Mutating a minibinder against protein-L-isoaspartate O-methyltransferase

The target was protein-L-isoaspartate O-methyltransferase from a Spirochaetota bacterium.

Target sequence: MKSLKKRKEEFIKFLQKNKIPKKVLDAFAAVNQQDFFDEIYEDRLYGQLPIPIGRGETSDEPLALARMIQYCGIKKDFHVLEIGTGSGYSTAVLAQLAKSVTTIEIDEELAVQAKQRFKKTGLSNIRIFHGDGTDIDESLGFFDAIIVLAGCKKRPLLLLHVAKPDSMIVFPMGPAHQQQIALMLNHRDDNVEGLYPVVFKEFCSFMPIIGIYG

Starting binder sequence: MSEIEKELARMVVEGSSELEEALRKYKDELSEDFIEELFDLLKVHSKKKGVSEEEKERRKRRMEEALGR

Predicted complex (target, then binder):
């Protein structure tokens, strides 16, 4: 088995070959996968196989994750909301790009584990909450970008409640195994059906969201 | 989304007094997913100036009654 350093270099090259921009590549390069996954799965780190994270959940598909992060258009002064903390890996990558990341995980055990990992790795710009990310309110604040790392059967319209004007909400939408990355801009257009149009991008595969959008 | 569904969404967002009657008229033609989206739109847009928690709940109840829920 190649060293973790070598596997990480190849993983970054894989993302680069798939046209992930340098800013996002640098964020992935700054984070070590081994800090966010159980050591028994070391042989899967930086690979393409799903990594079990407990509670019936698995790691996000690497290229889809990178594309969704890219589509958020994150700037250094952004406050970002993530729905679905999972292992905390994606949260750590977002934290390299944004001023702050607020992340919500519905499974208490996963949330506790991720919080411990953030503390252990010295990530200080992350707030993590155990809760239902599909039913949140303004007490969390307002966000410049929102990313949902679980498949939605419909538009997560309630997230508009905490979205700043013209912010981007990025989420997987569609039936299982036929999901596409979806972009919803927080800009009301009365001439568009449903008032908030969605632009569809690449196909992806995420576990379904638990809650009203799943 | 049909022209009926577009009009219903606008009625929810604008707080139209005609919403309840329109819902009663078309409820059997509305998908569960669309009905759920109407309630999401209500919640998102109930933050308009001067809308009390009591008024938000009243609007929700009227929609629920019109849909037979």
């Amino acid at each position: 088995m190649k060293s973790l350093k070598k596997r990480k270099e190849e993983f970054i090259k894989f993302l680069q070959k798939n046209k992930i921009p340098k800013k996002v590549l640098d964020a992935f390069a700054a984070v070590n996968q081994q800090d966010f996954f159980d050591e028994i799965y070391e042989d899967r780190l930086y690979g393409q196989l799903p990594i079990p994270i407990g509670r019936g959940e698995t790691s996000d598909e690497p290229l889809a994750l990178a594309r969704m992060i890219q589509y958020c258009g994150i700037k250094k002064d952004f406050h970002v909301l993530e729905i679905g903390t999972g292992s905390g890996y994606s949260t750590a990558v977002l934290a390299q790009l944004a001023k702050s990341v607020t992340t919500i995980e519905i499974d208490e055990e996963l949330a506790v584990q991720a919080k411990q990992r953030f503390k252990k790795t010295g990530l200080s710009n992350i707030r993590i909450f155990h809760g239902d990310g599909t039913d949140i309110d303004e007490s969390l604040g307002f966000f410049d970008a929102i990313i949902v790392l679980a498949g939605c059967k419909k538009r997560p319209l309630l997230l508009l409640h905490v979205a700043k004007p013209d912010s981007m909400i990025v989420f997987p939408m569609g039936p299982a195994h036929q999901q596409q990355i979806a972009l919803m801009l927080n800009h009301r257009d009365d001439n568009v059906e449903g008032l908030y149009p969605v632009v569809f991008k690449e196909f992806c595969s995420f576990m379904p969201i638990i809650g009203i959008y799943g | 989304m049909s022209e009926i569904e577009k009009e219903l969404a606008r009625m929810v967002v604008e707080g139209s007094s005609e919403l309840e009657e329109a819902l009663r008229k078309y409820k059997d033609e509305l998908s569960e997913d669309f009905i759920e989206e109407l309630f999401d739109l209500l919640k998102v847009h109930s933050k308009k100036k001067g809308v009390s928690e009591e008024e938000k709940e009243r609007r929700k109840r009227r929609m629920e009654e019109a849909l037979g829920r």

All structures and outcomes described here were predicted by computer, and none was measured in an experiment.

Design 1 combined R10K in the binder's first helix with E37R in its third, and was predicted to bind more weakly than the starting sequence. Neither binder could be placed reliably on the target, so no contacts explained the drop. The starting sequence remained the baseline, the best design so far.

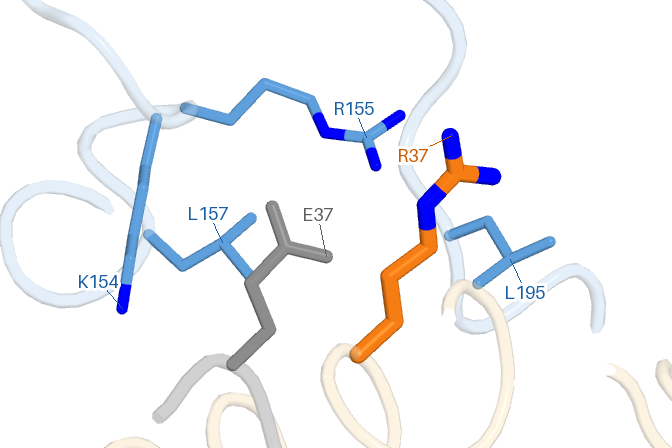
E37R near target K154, R155, L157 and L195, with the old side chain in gray, the new one in orange and target residues in blue. Only one of the repeated predictions is pictured each time, with dashes for its possible hydrogen bonds; a bond that most other predictions lack is treated as absent in the text.

Design 2 made E37I alone, and computed binding went down. A hydrophobic side chain replaced an acid, but the binder's position was still too uncertain to show why that mattered. The mutation was dropped.

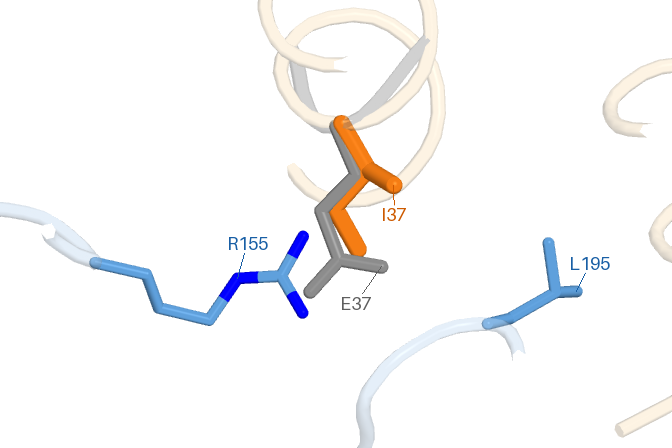
E37I near target R155 and L195, with the old binder laid onto the new pose.

Design 3, K47G in the third helix, left predicted binding about the same and was not kept. With no dependable binding mode before or after, this said little about what the lysine could do in an interface.

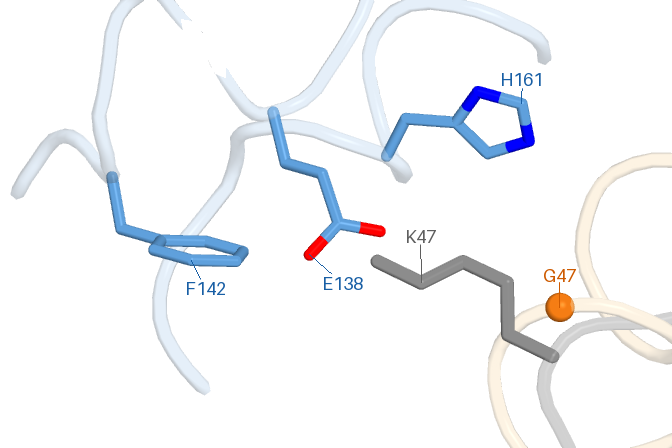
K47G near target E138, F142 and H161.

Design 4 introduced A9E in the first helix and was predicted to bind far more tightly. The binder now took a defined position, with E9 forming a salt bridge to R155 in a target loop. Alanine cannot pair with arginine, and the new charge probably helped settle the binder against the basic run of K153, K154 and R155. The binder's third helix lay along that loop and the neighboring leucines. This became the baseline.

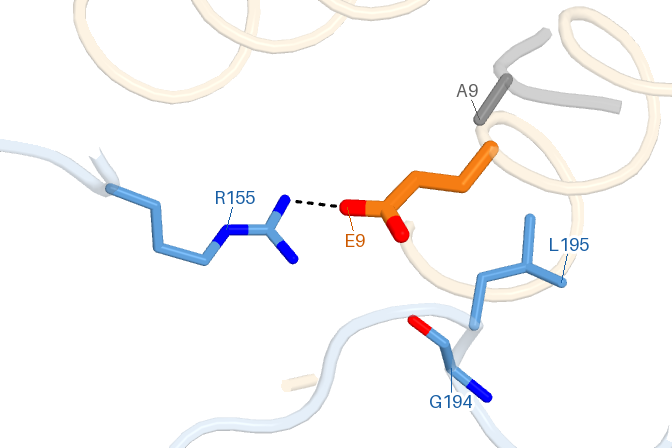
A9E near target R155, G194 and L195.

Design 5 paired E9G with L41V, and predicted binding was much weaker. E9 had bridged to target R155, while L41, in the third helix, had rested against target L157 and Y196. Glycine removed the charge, valine shortened the hydrophobic side chain, and the defined binding mode vanished. Either could have been responsible, and neither was kept.

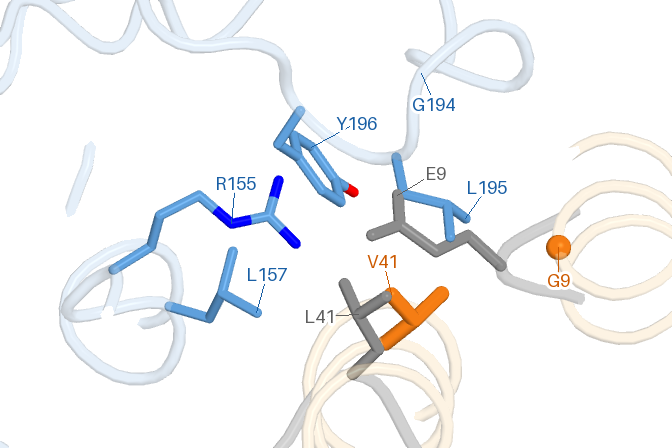
L41V and E9G near target R155, L157, G194, L195 and Y196.

With E37H and K47A in design 6, computed binding fell sharply. In the baseline, E37 lay against target K154, R155 and L157, and held R155 through both a salt bridge and a hydrogen bond to its backbone. K47 touched target E138 and H161. Histidine lacks the negative charge and alanine the reach, which may be why the variant could not be docked reliably. Both were discarded.

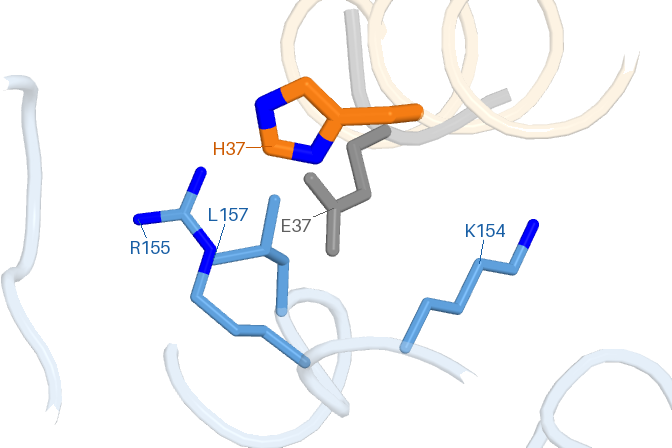
E37H near target K154, R155 and L157.

Design 7 carried D33F and E37L, both in the third helix, and was predicted to bind far worse. D33 had formed a salt bridge with target K153, and E37 with R155. Two hydrophobic side chains now replaced acids that had faced a positively charged loop, a likely mismatch, and no clear complex emerged. The baseline stayed.

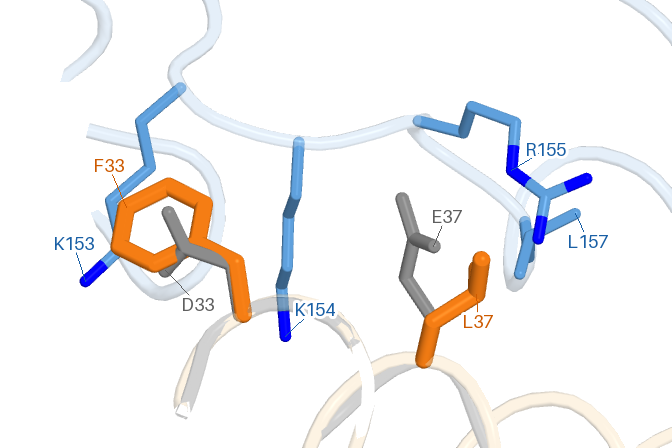
E37L and D33F near target K153, K154, R155 and L157, with the variant laid onto the earlier design's pose.

Design 8 made only E37Y; predicted binding was much weaker, and the mutation was rejected. This change alone was enough to unsettle the binding mode. Tyrosine can hydrogen bond, but it is bulky and neutral, and presumably could not reproduce the glutamate's hold on both the side chain and backbone of target R155. Arginine, isoleucine, histidine and leucine here had also appeared only in designs with weaker computed binding.

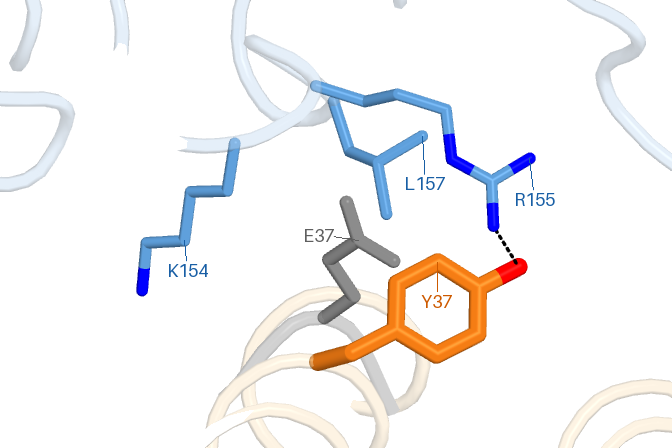
E37Y near target K154, R155 and L157.

In design 9, E9A and D33W sent computed binding down steeply, and both were set aside. The acids that had paired with target R155 and K153 were gone, and the binder's placement became uncertain again. Restoring the starting alanine at position 9 might have sufficed to cause this, so the tryptophan's share was unknown.

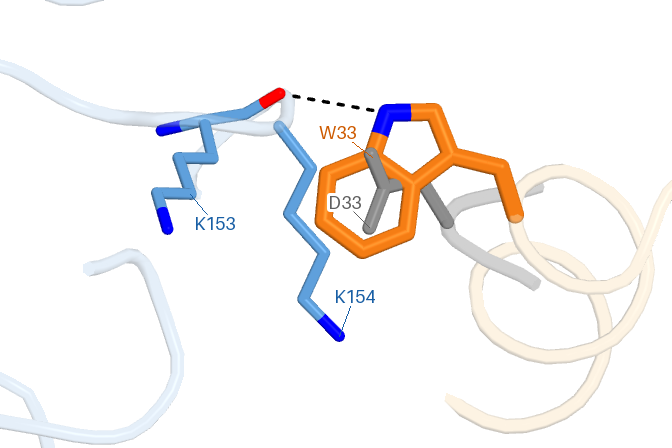
D33W near target K153 and K154.

Design 10, L41M, was predicted to bind more weakly and was not retained. Methionine touched the same target residues as leucine, L157 and Y196, so no lost contact accounted for the result. Leucine's branched, less flexible side chain may have fitted that hydrophobic surface more closely.

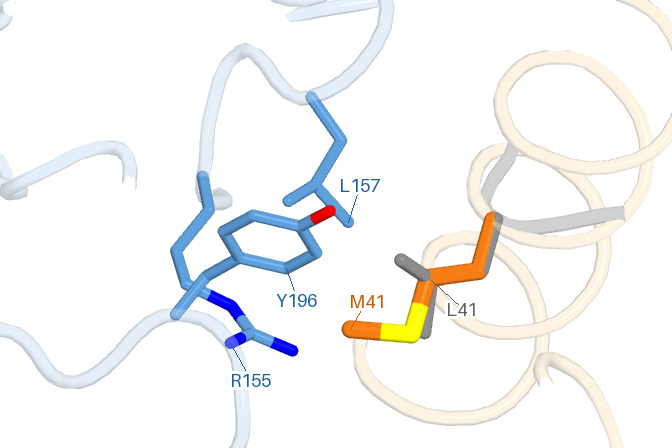
L41M near target R155, L157 and Y196.

Design 11 made D33N, and computed binding went up. The salt bridge to target K153 gave way to a hydrogen bond with that residue's backbone and a contact with K154. Asparagine is about the size of aspartate, but its amide can donate hydrogen bonds as well as accept them. A small neutral polar group apparently suited this end of the loop better than another charge did. N33 joined E9 in the baseline.

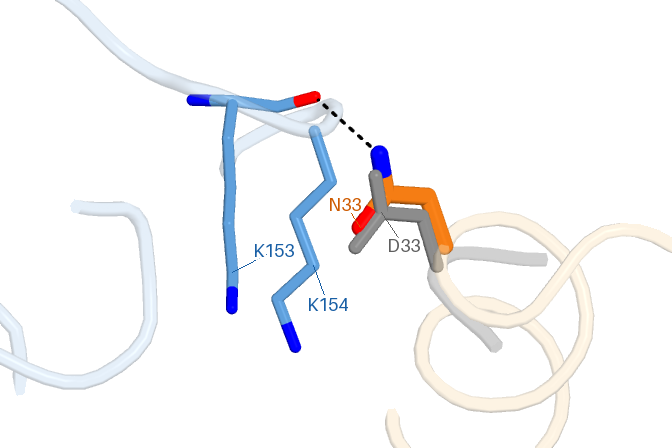
D33N near target K153 and K154.

Design 12 swapped two charges with R10E and D40R, and was predicted to bind far worse. R10 had made no lasting contact with the target, whereas D40, in the third helix, had bridged to target K154 and lain against L157 and L158. An arginine facing that lysine was the likelier reason the binding mode dissolved, although the mutations were not separated. Neither was carried forward.

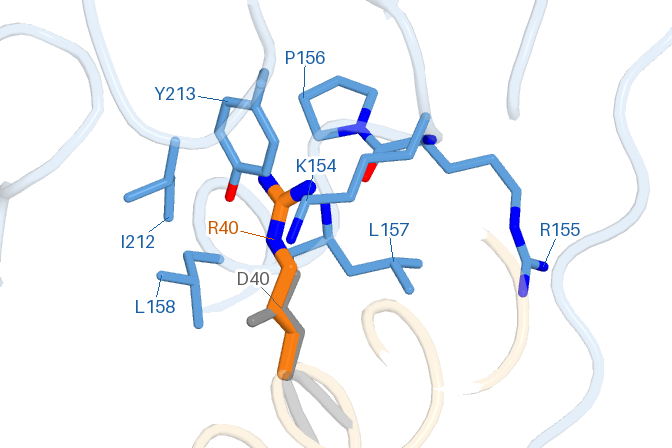
D40R near target K154, R155, L157 and L158, with the variant laid onto the earlier design's pose.

For design 13, with V51L in the loop after the third helix and E53Q in the fourth helix, predicted binding was stronger. Neither position engaged the target consistently before or after, so contacts did not explain the gain. An effect on the binder's own fold or overall charge was possible. Both mutations entered the baseline.

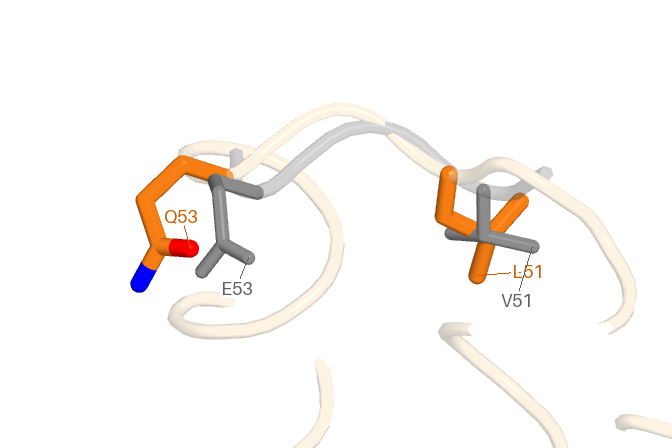
V51L and E53Q, with no target residue close enough to be drawn.

Design 14 combined V13D in the first helix with E36L in the third, and computed binding went down. V13 had had no regular partner on the target; D13 formed a salt bridge with R188 and touched L195. E36 had bridged to target K153 and K154, while leucine kept only a nonpolar contact with K154. Elsewhere, binder K6 and E9 gained hydrogen bonds to the backbone of target V192 and L195, respectively. Binder L41 traded target L157 for L195, and binder H45 lost its hydrogen bond to target Y196. The binder seemed to have shifted, with the new contacts failing to repay the lost ones. Both mutations were dropped.

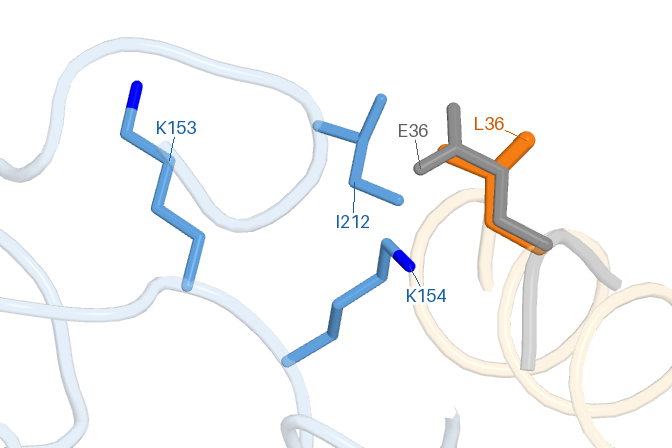
E36L near target K153, K154 and I212.

Design 15, carrying V13A and F34Y, was predicted to bind more tightly. Position 13 still had no persistent target contact, and Y34 in the third helix only grazed target R155, as phenylalanine had. The hydrogen bond from binder H45 to target Y196 disappeared, so it was evidently dispensable in the model. The contacts offered no reason for the gain, and the pair passed into the baseline together.

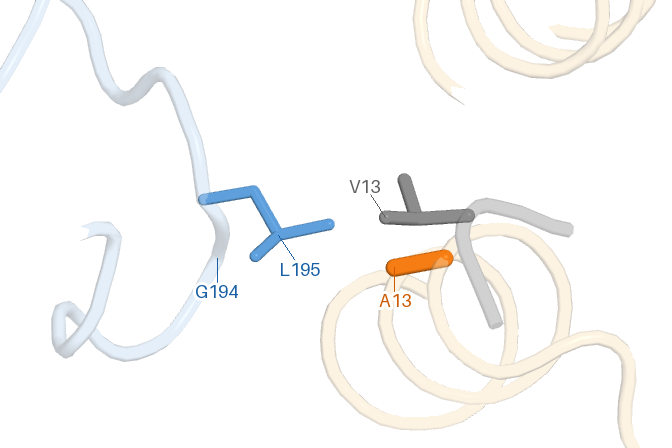
V13A near target G194 and L195.

With A13G and N33E, design 16 was predicted to bind worse. Position 13 remained without a settled partner. N33 by then only brushed target K153 and K154, and E33 did the same, forming no salt bridge. The contacts left the drop unexplained, though glycine may have loosened the first helix, and an acid at 33 had already fared worse than asparagine. The baseline was unchanged.

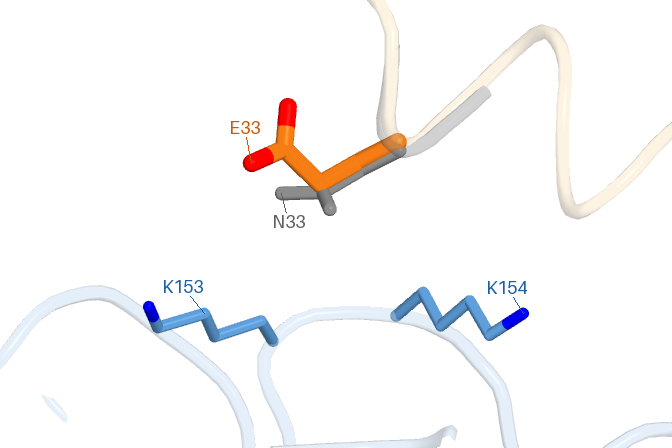
N33E near target K153 and K154.

Design 17 made E9L and K47Q, and predicted binding was far weaker. L9 settled against target G194 and L195 in place of the salt bridge to R155. Q47 kept the contact with target H161 but lost the salt bridge that K47 had been making with E138. Binder H45 regained its hydrogen bond to target Y196. The loss of charge pairing probably outweighed these additions, though the cost could not be assigned to either mutation. Neither was kept.

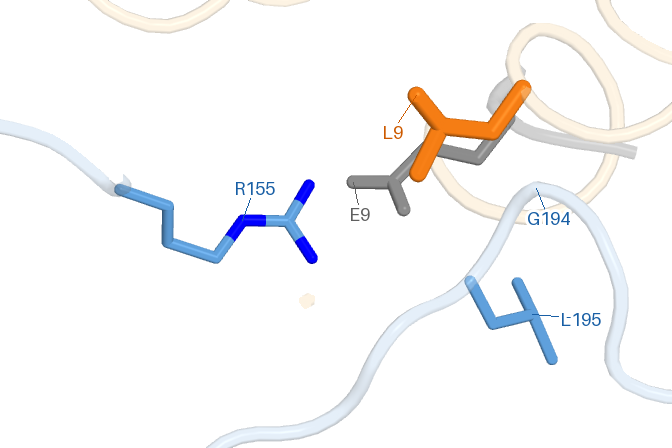
E9L near target R155, G194 and L195.

The best design overall was design 15, which carried A9E, V13A, D33N, F34Y, V51L and E53Q. It was predicted to bind far more tightly than the starting sequence, with a confidently modelled interface.

Final binder sequence: MSEIEKELERMVAEGSSELEEALRKYKDELSENYIEELFDLLKVHSKKKGLSQEEKERRKRRMEEALGR

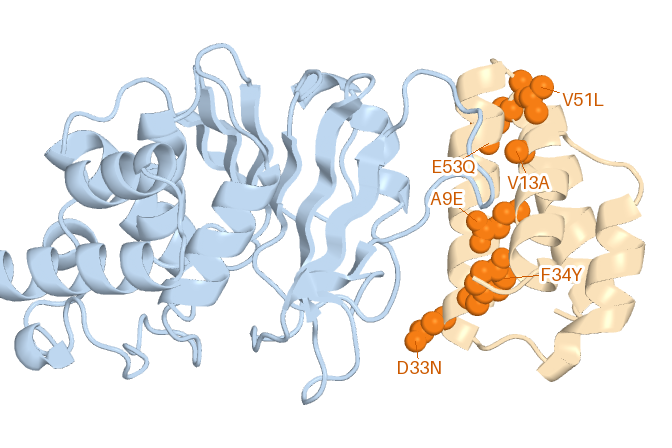
The whole final complex, with the target in pale blue, the binder in pale orange and the side chains that differ from the start as orange spheres.

The predictions favored a binder that met the target's basic loop with well-placed acids. Binder E9 and E37 paired with target R155, and E36 and D40 with K154. The evidence was clearest for glutamate at 9 and 37, since single mutations isolated each; positions 36 and 40 were changed only alongside others. More negative charge was not always preferred, as the small neutral amide of asparagine did better than aspartate at 33.

Beyond that loop, the modelled interface relied on nonpolar contact along the binder's third helix. L41 sat against target L157 and Y196, where leucine was favored over methionine. V44 met target L160 and H161, and K43 lay against L158. Long basic side chains completed the site, with K47 bridging to target E138 and K48 hydrogen bonding to Y196. Positions 43, 44 and 48 were never mutated, so their preferences rested on the structure alone.

The predictions argued against replacing the acids facing target K154 and R155 with hydrophobic, aromatic or basic residues, and against trading salt bridges for extra contacts near target L195. They favored keeping binder A13, Y34, L51 and Q53, although these arrived in pairs and had no clear role at the interface.